# Designing a minibinder against a DUF4411 family protein

The surface this binder covers is mostly helical, with a patch of aromatic and aliphatic side chains bordered by many acidic ones. It belongs to a DUF4411 family protein from Alphaproteobacteria, and the sequence shown may be just one domain.

Target: MLYLLDADTVITADRDQYPLRRFGLFWDWLHYQAQRDVVKIPWEQFDEVVSGKGEIVDWLNDGEIKKALVLDEEPRADIVSRVVVQAYGDLNDVELELVGRDPFLIGYACADLGNRSVVTYEKSAPGQKRGKRKVPDACNIVGVPSLNLFKLIDALDFTTDWRRP

Starting binder, 86 residues: DEERYEELIEEIRELIEEIGGLNPDLKIYLRLFLAYTRSRMGENVEFFARLVRLLRDFADNSDPEDEEAVREFIRKLRRFYRDYRQ

In silico complex, binder last:
């Protein structure tokens, strides 16, 4: 299973849960999982994070981290289009701006369906439709599993002594 | 600058109108890409490189009339980024 991180998961992890200054072991672990091709961030989500500010931007722009963590794959226009149409609808330009980079993330998961999952902190909200549809709900429509970072940590069994197999 | 960036956005919009009816997947993708591009200011070589690669793939799988339109647009993109970086 390959886990694909959305931008907010990475930003929130640094800001609220595992600040780089205090929790280097977590970020070293994330780097290790990226080197094993278990966790990746798609380029479009990577670009979203590094367009911001903070130590997370410097960390992601490090050559070894970026090479390991950023998914080395191009989006397929037919898959991204299908995600928009099936998971969101026949959106106008305002609605397309609202969904932003999410169709790229979900599209990468659809490119190897059954072997990829989306990691997001967005919560399911079935009453939100079209451009407001949340990532978990969009994923469900196209058959992509989704989970948050806490569940990813449980699935991959992160501990502070993870380096001792 | 901002004026050159808006010029690029407008050229993408024109391409969508020229070929969008012939390839609805590319039309949706370019509209999404355009919305994404509008949220950024300035130049990004990686955005340019990714767009050119996608457009080349489309051109390679298109009939001759659509192929020429897409390759003309690729030439415009390359000229824009070359001139903008100077």
């Amino acid at each position: 299973m390959l886990y694909l991180l959305d931008a907010d998961t990475v930003i929130t992890a640094d800001r609220d849960q595992y600040p780089l200054r205090r929790f280097g072991l977590f970020w070293d672990w994330l780097h290790y999982q990226a080197q094993r091709d278990v966790v990746k961030i798609p380029w479009e989500q990577f670009d979203e994070v590094v367009s911001g500010k903070g130590e997370i931007v410097d960390w992601l722009n490090d050559g070894e981290i970026k090479k390991a963590l950023v998914l080395d794959e191009e989006p397929r226009a037919d898959i991204v289009s299908r995600v928009v149409v099936q998971a969101y609808g026949d959106l106008n330009d305002v609605e397309l701006e609202l969904v932003g980079r999410d169709p790229f993330l979900i599209g990468y998961a659809c490119a190897d369906l059954g072997n990829r999952s989306v990691v997001t902190y967005e919560k399911s909200a079935p009453g939100q439709k079209r451009g407001k549809r949340k990532v978990p709900d969009a994923c469900n429509i196209v058959g992509v599993p989704s989970l948050n970072l806490f569940k990813l940590i449980d699935a991959l069994d992160f501990t502070t002594d993870w380096r001792r197999p | 600058d901002e004026e050159r960036y808006e010029e690029l956005i407008e050229e993408i919009r024109e391409l969508i109108e020229e070929i969008g009816g012939l390839n609805p997947d590319l039309k949706i993708y370019l509209r999404l890409f355009l919305a994404y591009t509008r949220s950024r200011m300035g130049e990004n070589v990686e955005f340019f490189a990714r767009l050119v690669r996608l457009l080349r793939d489309f051109a390679d799988n298109s009939d001759p009339e659509d192929e020429e339109a897409v390759r003309e647009f690729i030439r415009k993109l390359r000229r824009f980024y070359r001139d903008y970086r100077q």

The structures and outcomes here all come from computer prediction, not from an assay. At the start, the binder meets the target with helices 2 and 3. Each design is built on the best one so far, the parent, and compared with it. Residues are the binder's unless I label them as the target's.

## The near end of helix 2

The first design combines P24->Q and R78->M. P24, in helix 2, only grazes target S81, and R78, in helix 4, has no lasting contact with the target. The predicted verdict on the pair is beneficial, so both swaps go into the parent. Neither new residue holds on to the target, which leaves the gain unexplained by contacts. An effect on the binder's own helices is possible.

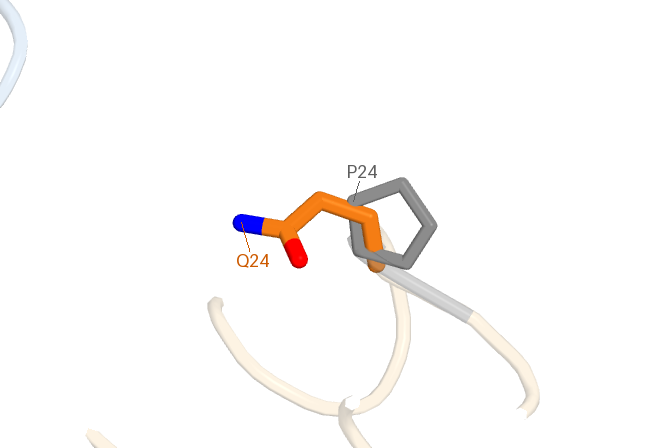
The P24->Q site, with no target residue near enough to draw; close-ups show the old side chain in gray, the new one in orange and target residues in blue. Each close-up shows one of several predicted models, with close polar atoms joined by dashes; a bond that most other predictions lack is treated as absent in the text.

Next come D25->N and R31->F, both in helix 2. D25 rests against target D78 and S81 and hydrogen-bonds to the serine. R31 hydrogen-bonds to the backbone of target L91, forms a salt bridge with target D93 and lies against target L96. The way I see it, this is a large predicted loss for binding. The model cannot place the binder with confidence. Phenylalanine can make neither of the arginine's polar bonds, a plausible cause, though D25->N may contribute.

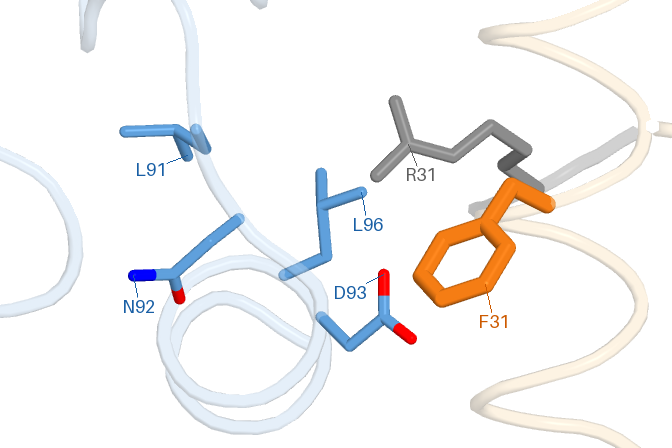
R31->F beside target L91, N92, D93 and L96.

## Helix 3 and the target's W43 region

Another design pairs N44->Y with F47->I. The loop residue N44 hydrogen-bonds to target D47, while F47, in helix 3, sits against target W43 and D47. This variant should bind less tightly than the parent, going by the prediction. Y44 finds no steady partner, and I47 reaches only the tryptophan. Both positions give up target D47, so either could be responsible.

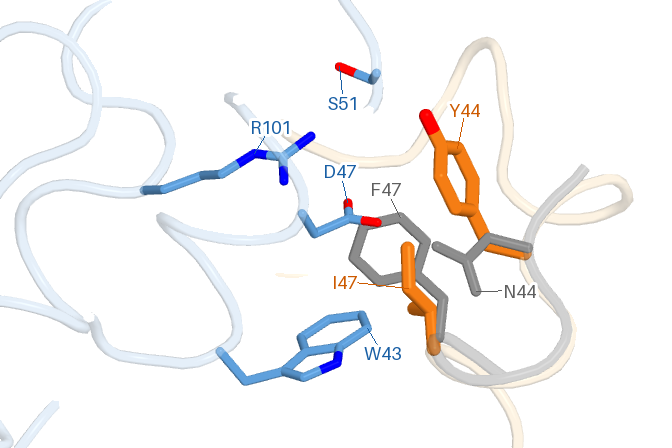
F47->I and N44->Y with target W43, D47, S51 and R101.

E46->R and R50->N both alter helix 3, where the old residues lean on target W43. R50 also forms a salt bridge with target E44 and a hydrogen bond to target Y108. The computed effect on binding is strongly unfavorable, and no reliable pose emerges. Asparagine is short and neutral, so it probably cannot cover for R50, and an arginine at 46 is evidently no rescue.

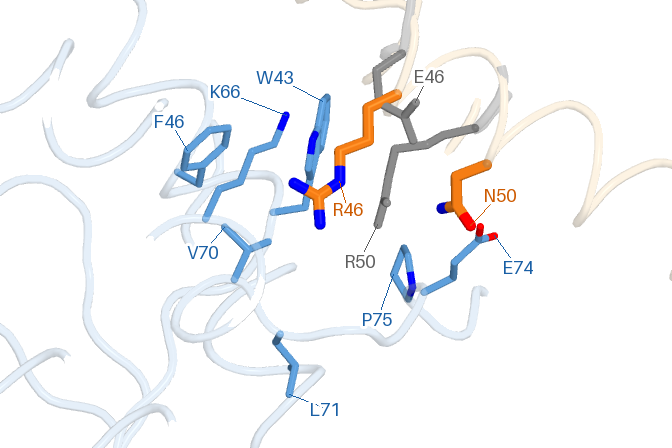
R50->N and E46->R, laid onto the earlier pose, near target W43, K66, E74 and P75.

## Across helices 2 and 3

Two charge reversals follow, D25->R and R53->E. D25 is the partner of target D78 and S81, and R53, in helix 3, makes a salt bridge with target E74. Against the parent, predicted binding is far weaker. The placement is too uncertain to read contacts from. My guess is that E53 repels target E74, or that arginine is too long for the spot beside target S81, or both.

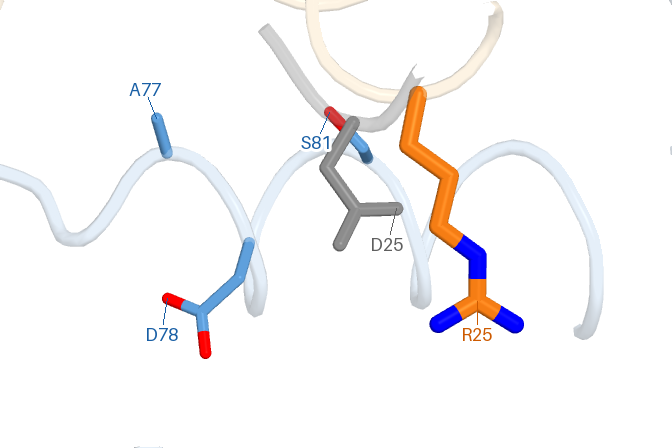
D25->R next to target A77, D78 and S81.

R31->L and F33->L put two leucines into helix 2. R31 engages target L91, D93 and L96, whereas F33 just brushes target F104. The short version: much worse binding is predicted. L31 keeps only target L96, and L33 settles against target F104. Elsewhere R50 gains a hydrogen bond to the backbone of target E73, but Y29, Y36 and F47 lose target P75, G100 and D47, respectively. I suspect the missing polar bonds at 31, although the two swaps are not separated.

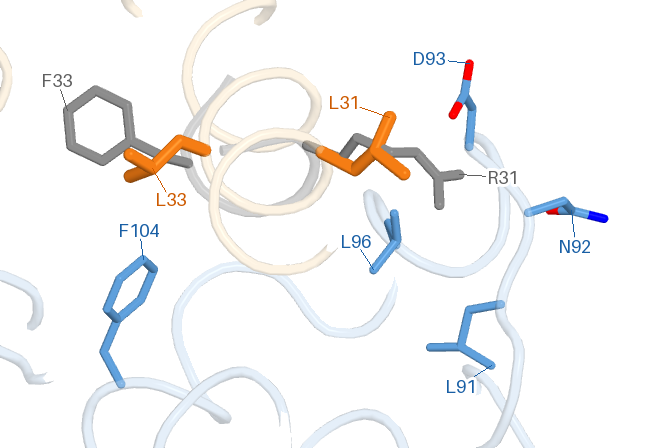
R31->L and F33->L with target L91, N92, D93, L96 and F104.

F33->N comes alone, replacing the ring that skims target F104. The model's verdict is detrimental. N33 does pack against target F104, while F47 loses target D47. The local contact doesn't explain the drop. Perhaps the large phenylalanine supports the binder's own packing in a way smaller side chains cannot.

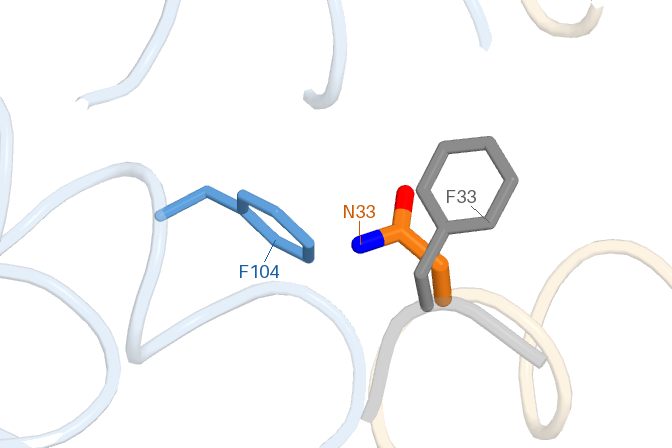
F33->N beside target F104.

Now R31->D is combined with N44->Y. The old residues bond to target L91 and D93 and to target D47, respectively. I read the prediction as a heavy loss for binding. No trustworthy pose comes out. Aspartate at 31 would face target D93 with the same charge, a likely problem, but N44->Y also appeared in an earlier losing design.

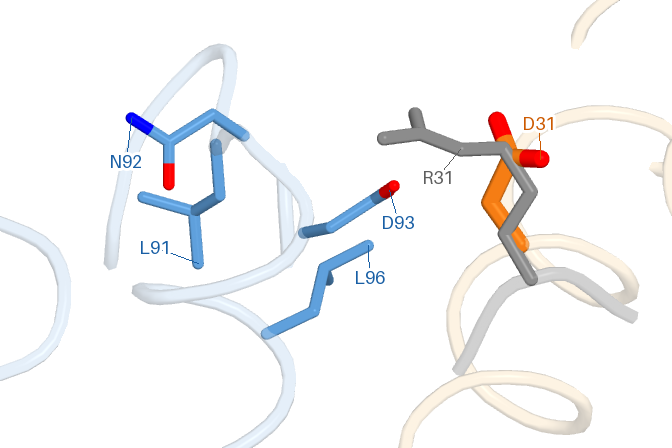
R31->D with target L91, N92, D93 and L96.

L26->I and F33->L change two helix 2 residues that make only glancing contact, with target A77 and F104 respectively. This variant is expected to bind less tightly than the parent. I26 has no steady contact, and L33 packs on target F104. As with asparagine, a smaller residue at 33 reaches the target without a net benefit. That fits a structural role for F33, though the beta-branched isoleucine could also cost some helix stability.

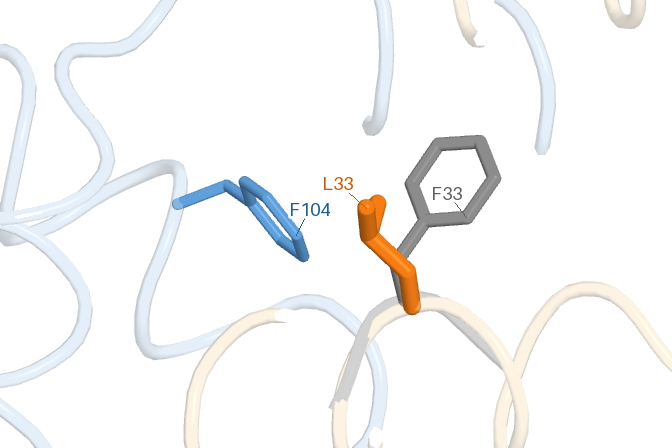
F33->L next to target F104.

N44->W and R50->W bring in two tryptophans. N44 bonds to target D47, and R50 contacts target W43, E44 and Y108. The modelled effect on binding is very unfavorable. W44 has no stable contact, and W50 retains only target W43. E43 also ends up near the like-charged target D47, and Y36 loses target G100. Aromatic bulk seems a poor substitute for polar bonds on this acidic stretch.

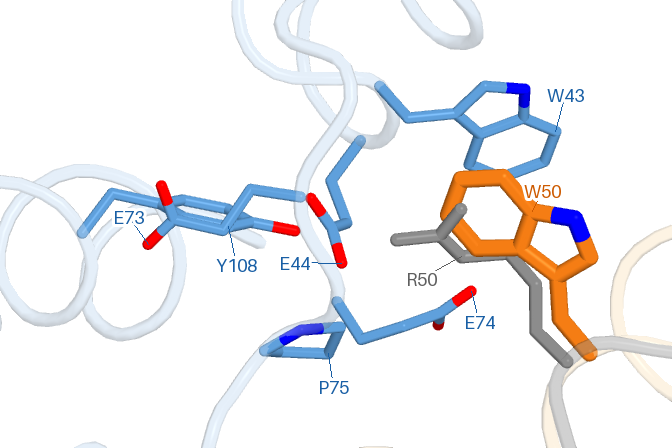
R50->W with target W43, E44, E73, E74, P75 and Y108.

R31->V changes just the arginine that meets target L91, D93 and L96. Compared with the parent, computed binding is weaker. V31 touches target D93 and L96, but the salt bridge and backbone hydrogen bond are gone, and A35 slips off target L96. New polar bonds from E46 to target W43 and K66, and from R50 to target E73, do not make up the difference. This isolates position 31 and suggests that nonpolar contact alone is not enough there, consistent with the F, L and D variants.

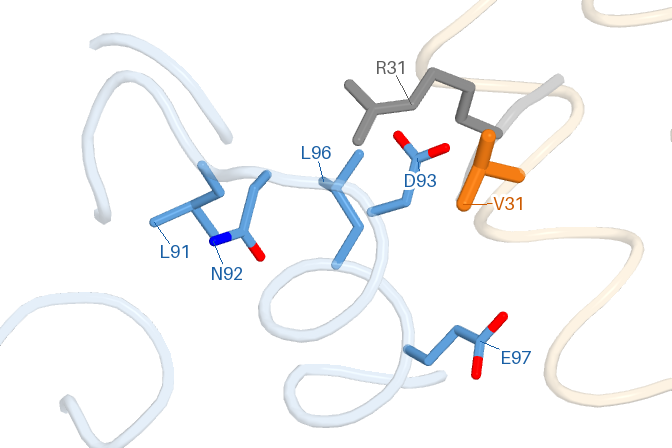
R31->V among target L91, N92, D93, L96 and E97.

## Helices 2 and 4

S39->K, in helix 2, is paired with I74->V, in helix 4. Neither old residue has a steady target contact. In short, much better binding is predicted, and both swaps are carried forward.

The binder shifts on the target. V74 and the previously introduced M78 now pack on target P75, and R75 lies against target E74 and forms a salt bridge with it. K39 makes no steady contact, while N44 lets go of target D47, F47 of target W43 and Y36 of target G100. The gain plausibly comes from recruiting helix 4, but I cannot say which swap drives the shift.

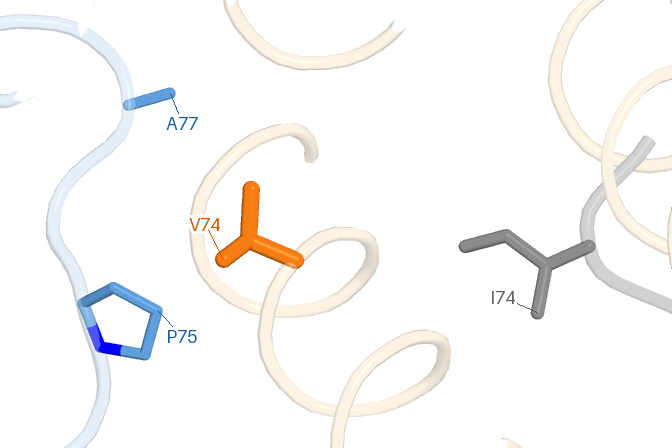
I74->V near target P75 and A77, with the old binder laid onto the new pose.

## The helix 2 face over the target's F104

On this new parent come L32->E and Y36->F. L32 sits on target P103 and F104, and Y36 on target R101 and F104. The prediction judges the pair detrimental. F36 keeps both partners, but E32 loses target P103. Y81 picks up target D47 and R82 bonds to the backbone of target E73, without offsetting the loss. A carboxylate on a nonpolar patch is the likelier culprit, though the missing tyrosine hydroxyl may matter too.

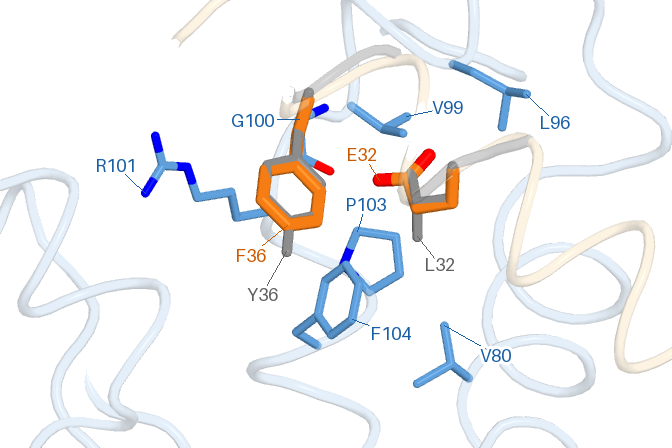
L32->E and Y36->F with target V80, L96, R101, P103 and F104.

Y29->W is tried with R82->H. Y29 nestles among target P75, A77, V80 and F104. R82, in helix 4, rests on target W43 and forms a salt bridge with target D72. As I read it, this is a predicted loss for binding. W29 keeps all four neighbors, and H82 packs and hydrogen-bonds with target W43 but drops the salt bridge. Y36 gains target E44, and R40 pairs with target D47. The lost charge at 82 could explain the result, as could an oversized ring at 29.

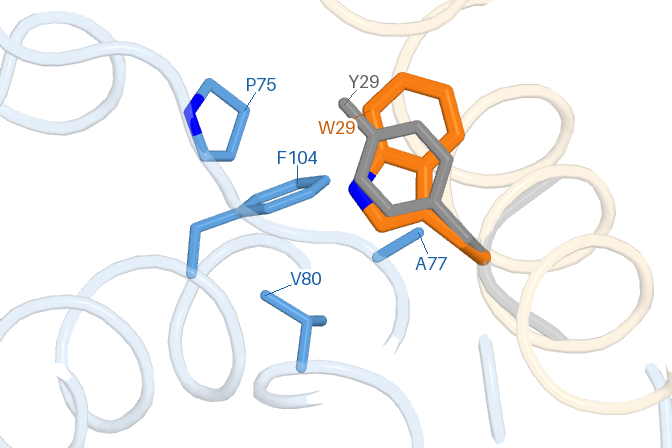
Y29->W among target P75, A77, V80 and F104.

Y29->F removes only the hydroxyl from the ring that contacts target P75, A77, V80 and F104. By the model, this variant should bind more tightly than the parent, and the swap is kept. F29 has the same four neighbors. L32 adds target L96, Y36 adds target E44, and R40 bonds to the backbone of target D47. Meanwhile R75 loses its salt bridge to target E74, and Y81 its hydrogen bond to target D47. This nonpolar site probably prefers a ring of the same size with no polar group to bury.

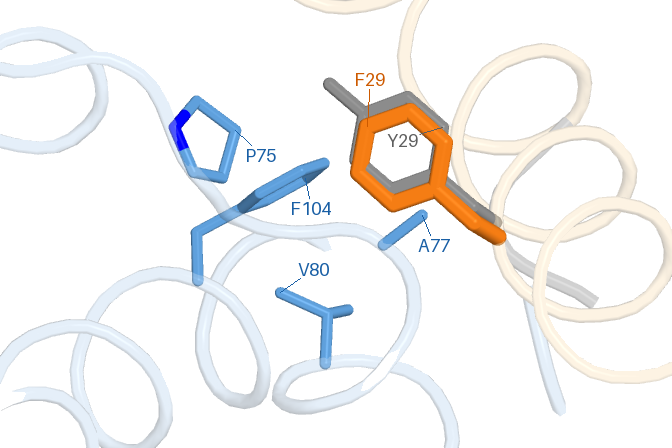
Y29->F among target P75, A77, V80 and F104.

## What this target wants

The best design carries P24->Q, Y29->F, S39->K, I74->V and R78->M. It is predicted to bind far better than the start, with a confidently modelled interface.

Final binder: DEERYEELIEEIRELIEEIGGLNQDLKIFLRLFLAYTRKRMGENVEFFARLVRLLRDFADNSDPEDEEAVREFVRKLMRFYRDYRQ

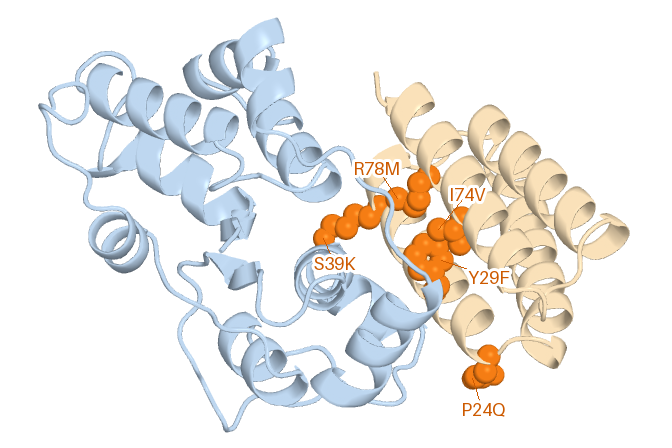
The final complex, with the target in pale blue, the binder in pale orange and side chains that differ from the start as orange spheres.

The predictions favor a nonpolar center on helix 2. F29 covers target P75, A77, V80 and F104, and L32 covers target L96, P103 and F104, with I28, A35 and Y36 alongside. On helix 4, V74 and M78 add nonpolar contact with target P75.

Around that center, they favor polar partners for the target's rim. Arginine at 31 has the best support, reaching both target D93 and the backbone of target L91. D25 hydrogen-bonds to target S81. In the final pose R13, R79, R82 and R40 form salt bridges with target D93, E74, E44 and D47, respectively, and R85 also pairs with target D47. Y81, R82 and R85 cover target W43, taking over from helix 3. Most of these contacts were never tested singly.

The predictions argue against losing the arginine at 31 or shrinking F33 to asparagine. With less certainty, since the swaps came in pairs, they also disfavor a charge at 32, acids facing the target's acids, and bulky rings in place of residues that make polar bonds to the rim.